# Nanobody variants against a MarR-type protein

A loop phenylalanine, set among aliphatic and acidic side chains, marked the site on this target, an HTH marR-type domain-containing protein from Bacillales. All structures and binding outcomes here were computed rather than measured.

Target sequence: MNMKRNDYHLDDSLGYKLFQASRLMNSRLNRNFKDNDFNLSYEQWQVLSRLFDEDGQTQNQLAIRNERDQAGISRLIDNLIKRNLVRRVPQKDDRRVNLIYLTEETKAVQHELEALATMTINQASMNIDPKELEITLRILDQIRKNLE

Starting nanobody (VHH): QVQLQESGGGLVQAGGSLRLSCTTSGFTSNPALLSWFRQAPGEEREFVGAIDVRNGITYYADSVKGRFTISRDNAKNTFYLQMNSLKTEDTAVYYCAAGERLDFIFMKPEAYAYWGQGTQVTVSS

Predicted complex (target, then binder):
């Protein structure tokens, strides 16, 4: 195989490196939650994290902010309701629209969940120069913008 | 057999303090969650507070935050509810309870497999 012809190799590619880093971070977050009896997926955590920032959002707002389709976000929310993490409340001005709110139990454990998310980031960032990490985050933002 | 026994209830004047104790025995493995609930006449059992045994983190109902404190003495298999600045609306039968895990239902009685028989706290004006 002549590697100089186009110099593409999967293991060295940007796409593969992003895929593997993301997969491992998600897996570690999942494990850190499970070890503390929270048993949350990364997708469920994304929804909770949005609600910790701003409680009382519609399913459409959550779908847009998490870049998911309506069917996917609906299944996530239904599971969160079943597990008592969130509740669905009809909007006062238009009762055909439902707002998603955190339960009191979920609000009570917010700091523990955020600490575990932070711990996961710290585990992934070990031995990385903070200036290089900041540059990496800016590069990831530019990649997203180029592909939108 | 698993047993929980409350003690320390009684009559106290509003503004006063009282400390409840819950002694636990018969567990084959330590419970993950220890809690206090209360029940006034004609009402449902209401969450008061809990402690996660693994890390010592405590949780409180809004109605008691800043006034009640949960603590634990591992050597005596006992946990406590320190109640300060008591109000007449704190009058209730107080129950201790133990659960197998922290879950998103931990403020609900259904999260708890084991219960004490209760101790009466009466706060007079």
């Amino acid at each position: 195989m002549n590697m100089k012809r186009n110099d593409y190799h999967l293991d060295d590619s940007l796409g593969y490196k992003l895929f593997q880093a993301s997969r491992l971070m998600n897996s570690r977050l999942n494990r850190n939650f499970k070890d503390n009896d929270f048993n949350l997926s990364y997708e469920q955590w994304q929804v909770l994290s949005r609600l910790f920032d701003e409680d009382g959002q519609t399913q459409n707002q959550l779908a847009i902010r998490n870049e998911r389709d309506q069917a996917g976000i609906s299944r996530l929310i239904d599971n969160l309701i079943k597990r008592n993490l969130v509740r669905r409340v009809p909007q006062k001005d238009d009762r055909r629209v439902n707002l998603i709110y955190l339960t009191e139990e979920t609000k009570a454990v917010q700091h523990e969940l955020e600490a575990l998310a932070t711990m996961t980031i710290n585990q992934a960032s070990m031995n990385i120069d903070p200036k290089e990490l900041e540059i990496t985050l800016r590069i990831l933002d530019q990649i997203r913008k180029n592909l939108e | 057999q698993v047993q929980l026994q409350e003690s320390g209830g009684g009559l106290v004047q509003a503004g006063g303090s009282l400390r409840l104790s819950c002694t636990t025995s018969g567990f084959t493995s330590n419970p993950a969650l220890l809690s206090w609930f209360r029940q006034a006449p004609g009402e449902e059992r209401e969450f008061v507070g809990a402690i996660d045994v693994r890390n010592g983190i405590t949780y409180y109902a809004d109605s008691v935050k800043g006034r009640f404190t949960i603590s634990r003495d591992n050597a005596k298999n006992t946990f406590y509810l320190q109640m300060n600045s008591l109000k007449t609306e704190d009058t209730a039968v107080y129950y201790c309870a133990a659960g197998e895990r922290l879950d998103f239902i931990f403020m609900k009685p259904e999260a708890y497999a084991y219960w004490g028989q209760g101790t009466q706290v009466t706060v007079s004006s």

Numbering ran sequentially along each chain, with no antibody scheme applied. Every mutation was made in the binder and compared with the working design, the best sequence up to that point.

Variant 1. Benchmarked against the starting design, L102->V ranked far lower for predicted binding. In CDR3, L102 had rested on target F38, and with valine no reliable complex was obtained. The shorter side chain probably could not reach the ring.

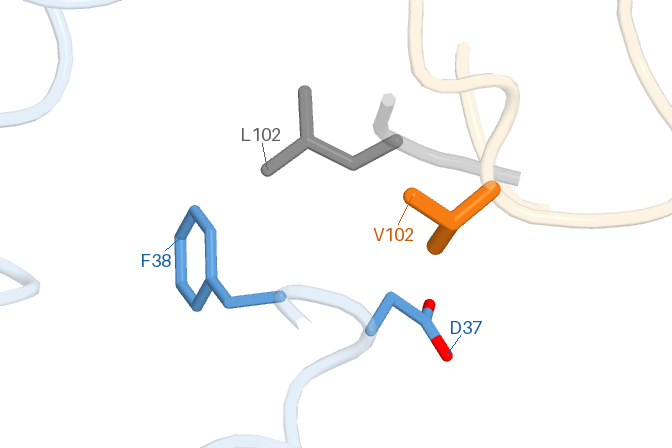
L102->V laid onto the earlier pose near target D37 and F38, with the old side chain gray, the new one orange and target residues blue. Only one of the repeated predictions is pictured each time, with dashes for its possible hydrogen bonds; some don't hold up in repeat predictions, and the text doesn't count them.

Variant 2. The sequence containing F106->L was predicted to bind far more loosely. The CDR3 ring had lain against target E105 and V109, whereas leucine left the binder's placement uncertain, perhaps for want of a broad, flat face.

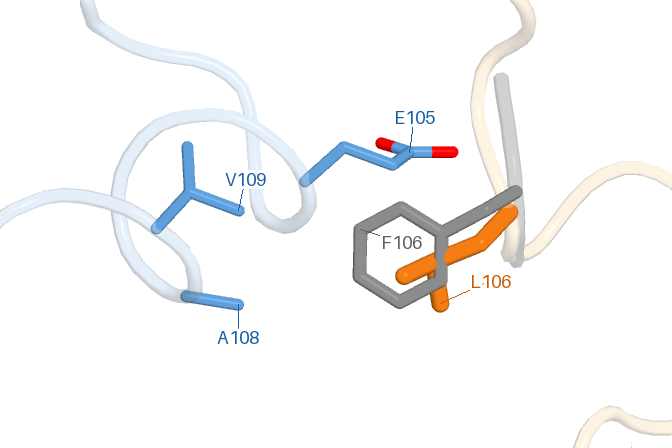
F106->L overlaid on the earlier pose, beside target E105, A108 and V109.

Variant 3. Versus the working design, L102->F was predicted to be the stronger binder. Leucine had touched only target F38, while phenylalanine also reached D37 and V109. The wider coverage apparently outweighed a lost contact between binder F104 and target T106, and the mutation was carried forward.

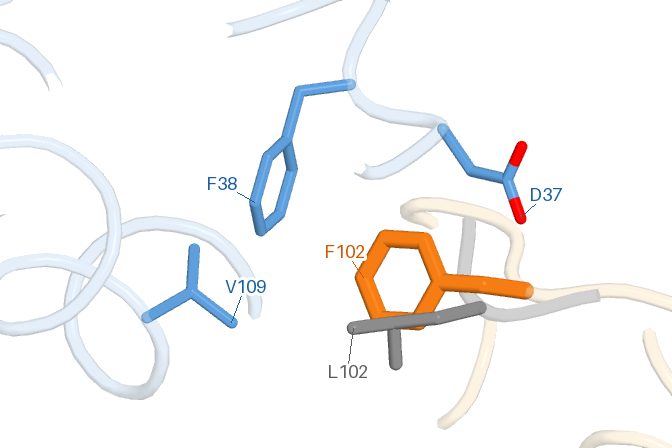
L102->F with target D37, F38 and V109.

Variant 4. M107->N appeared to impair modelled binding severely. This CDR3 methionine had packed against target E104 and E105, with a backbone hydrogen bond to the latter. Asparagine gave no dependable pose, plausibly being too short and polar to lie along the glutamates' carbon stems.

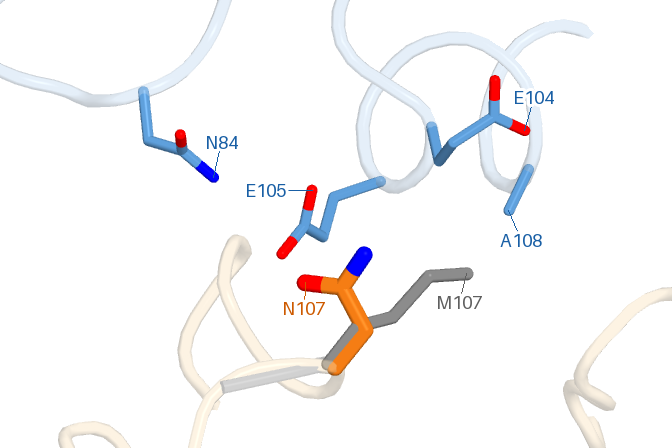
M107->N placed on the earlier pose, with target N84, E104, E105 and A108.

Variant 5. Y59->F rendered the binder less potent in predicted binding. Both rings at this CDR2 position contacted target A108 and V109, so the contacts did not explain the drop. The hydroxyl may have mattered, since Y59 had hydrogen-bonded to target E112 in the starting model, though not in the working design's.

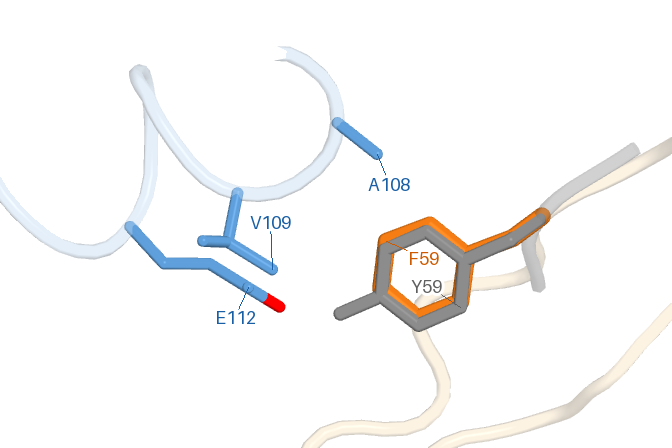
Y59->F with target A108, V109 and E112.

Variant 6. The computed binding call for R54->S was a large loss. From CDR2, arginine had packed against target D37, formed a salt bridge with it and hydrogen-bonded to the N36 backbone. Serine offered neither the charge nor the reach, which probably explained why the complex could not be modelled with confidence.

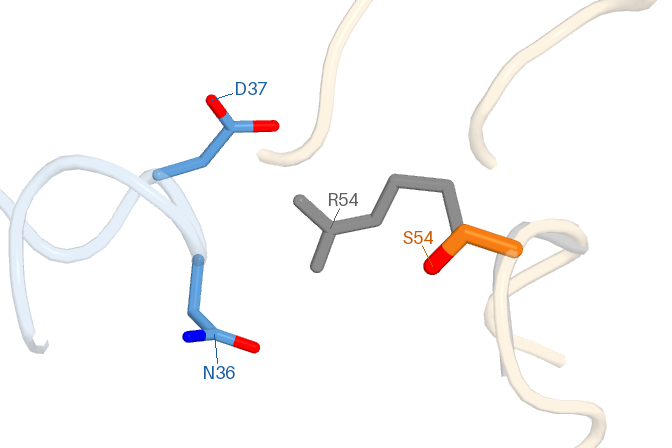
R54->S superimposed on the earlier pose, near target N36 and D37.

Variant 7. Benchmarked against the working design, F106->I ranked far lower for predicted binding. No trustworthy arrangement replaced the ring's packing on target E105 and V109. As with leucine, hydrophobicity alone seemed insufficient.

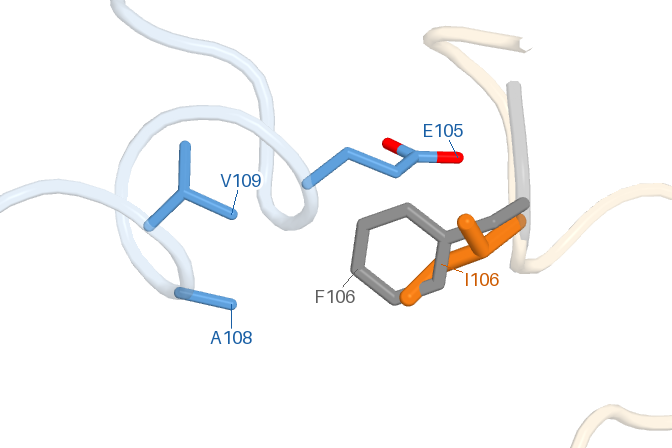
F106->I set onto the earlier pose, with target E105, A108 and V109.

Variant 8. The sequence containing M107->Y was expected to bind much more loosely. Methionine had fitted against target E104 and E105, but tyrosine left the docking unresolved. A rigid ring may have been unable to follow the same path.

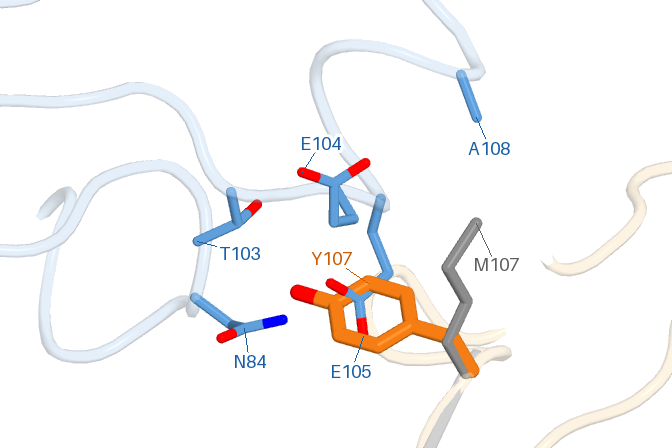
M107->Y laid over the earlier pose, among target N84, T103, E104, E105 and A108.

Variant 9. Versus the working design, F106->Y was predicted to be by far the weaker binder. Only a hydroxyl was added to the ring that had met target E105 and V109, yet no convincing complex emerged. Burying that polar group may have been costly.

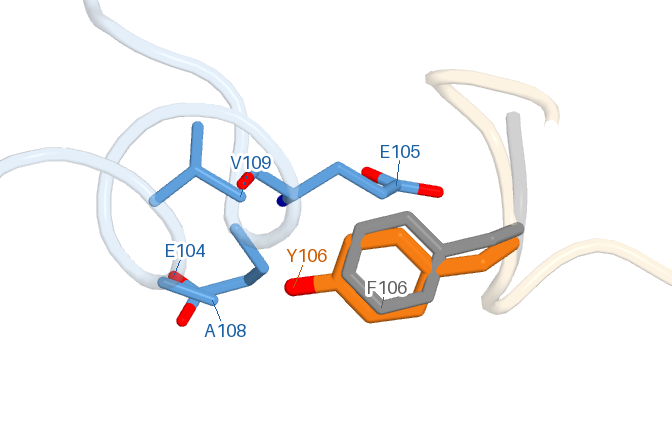
F106->Y overlaid on the earlier pose, near target E104, E105, A108 and V109.

Variant 10. I105->H appeared to have essentially no effect on predicted binding. Histidine kept this CDR3 position's contact with target N84 and added R83, while binder framework residue D62 no longer sat near the like-charged target E104. Neither change brought an evident benefit, and the working design retained isoleucine.

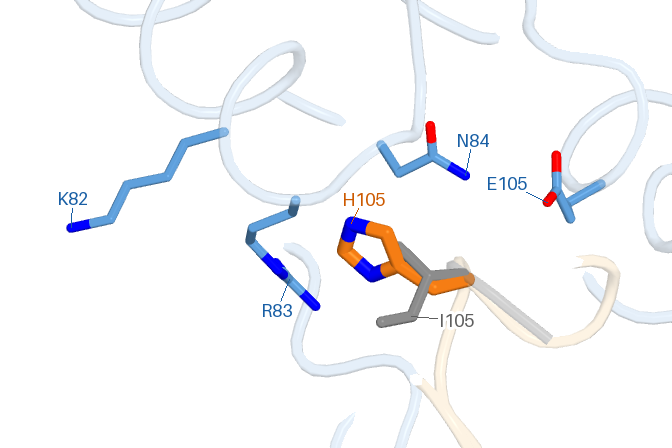
I105->H with target K82, R83, N84 and E105.

Variant 11. M107->R rendered the binder far less potent in modelled binding. A positive charge might have seemed suited to target E104 and E105, but the variant found no well-defined position. Methionine's nonpolar packing against them probably mattered more than charge pairing.

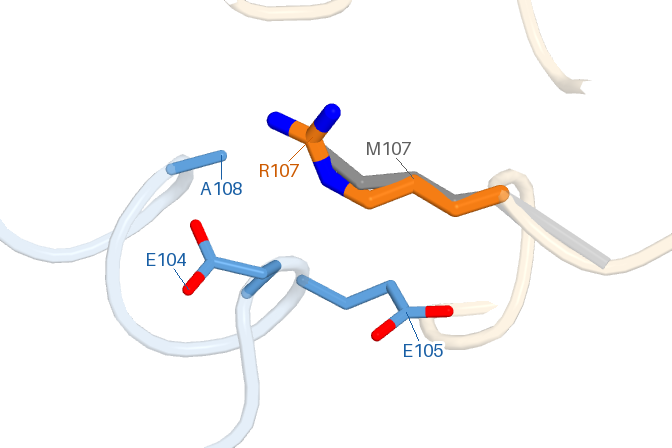
M107->R placed on the earlier pose, beside target E104, E105 and A108.

Variant 12. The predicted binding call for F106->H was a heavy loss. With a smaller, more polar ring replacing the one on target E105 and V109, the binder could not be placed reliably. Aromatic character alone was apparently not enough either.

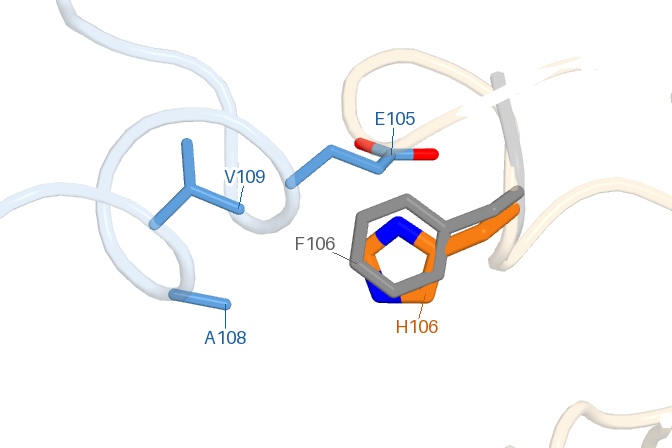
F106->H superimposed on the earlier pose, with target E105, A108 and V109.

Variant 13. Benchmarked against the working design, I105->A ranked higher for predicted binding. Alanine still touched target N84, suggesting that bulk was unnecessary there. Binder D62 also left the vicinity of target E104, but that had happened with histidine without a gain, so the contacts did not settle the cause. A105 joined F102 in the working design.

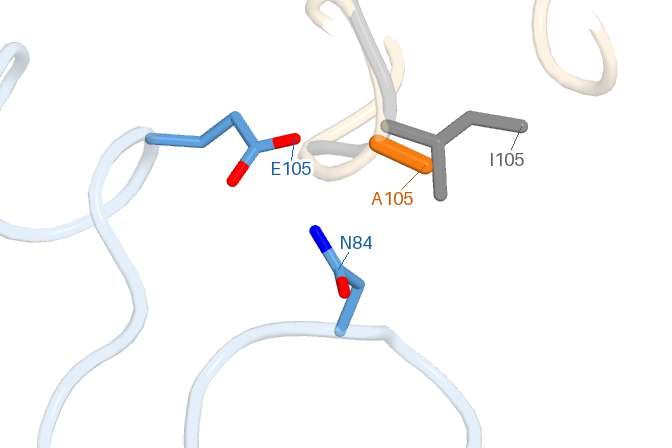
I105->A with target N84 and E105.

Variant 14. The sequence containing D52->R was predicted to bind far more tightly. The CDR2 aspartate had made no consistent target contact. Arginine formed salt bridges with target D37 and E112, hydrogen-bonded to the N36 backbone and lay against F38. Swapping a negative charge for a long, positive side chain between these acids probably drove the gain, which came despite binder D62 returning close to target E104. The mutation was kept.

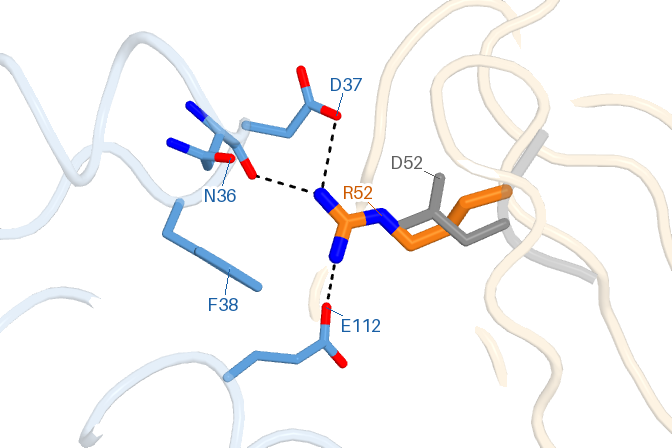
D52->R with target N36, D37, F38 and E112.

Variant 15. Versus the working design, F106->W was predicted to be the weaker binder. Tryptophan stayed on target E105 but traded V109 for A108, suggesting that the larger ring sat differently. Binder D62 moved away from target E104, evidently without making up the difference, and phenylalanine stayed.

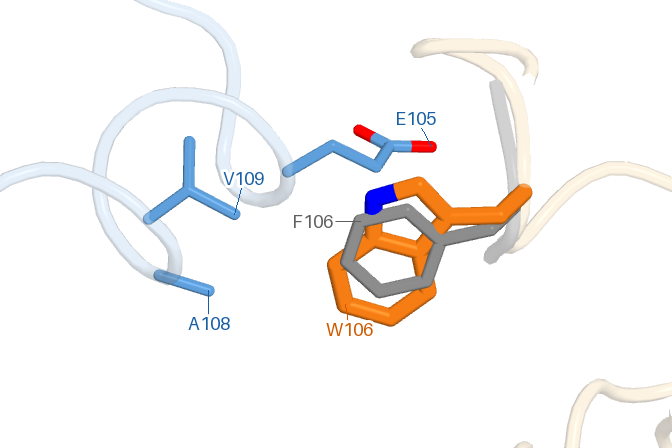
F106->W with target E105, A108 and V109.

The best design overall was variant 14, which combined D52->R, L102->F and I105->A. It ranked far above the start for predicted binding, and its interface was modelled with confidence.

Final sequence: QVQLQESGGGLVQAGGSLRLSCTTSGFTSNPALLSWFRQAPGEEREFVGAIRVRNGITYYADSVKGRFTISRDNAKNTFYLQMNSLKTEDTAVYYCAAGERFDFAFMKPEAYAYWGQGTQVTVSS

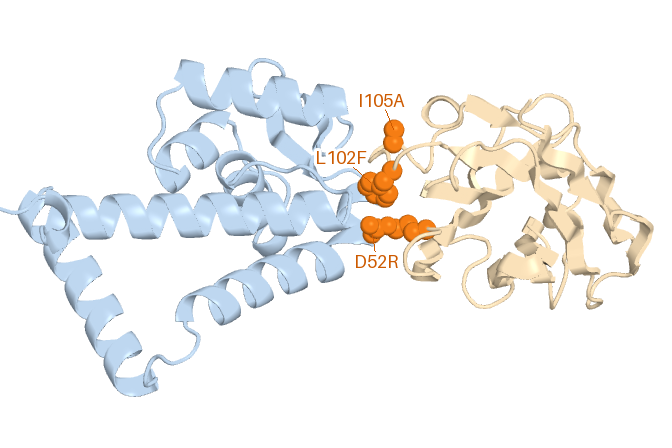
The final complex, with the target pale blue, the binder pale orange and side chains differing from the start as orange spheres.

## What the predictions favored

In CDR3, the predictions favored closely fitted nonpolar side chains: phenylalanine at 102 against target F38, phenylalanine at 106 against target E105 and V109, and methionine at 107 along target E104 and E105. Small alanine did best at binder position 105. Binder F104 lay against target F38, L40 and L85, and binder K108 paired with target E105, though neither was varied.

In CDR2, they favored arginines at 52 and 54 around target D37, with R52 also reaching target E112, and tyrosine at 59, which hydrogen-bonded to that glutamate in the final model.

The changes to avoid in the binder were shortening 102, removing the arginine at 54 or the hydroxyl at 59, and every replacement tried at 106 and 107. Positive charge suited this acidic site only in particular places: arginine was a large predicted gain at 52 and a large predicted loss at 107.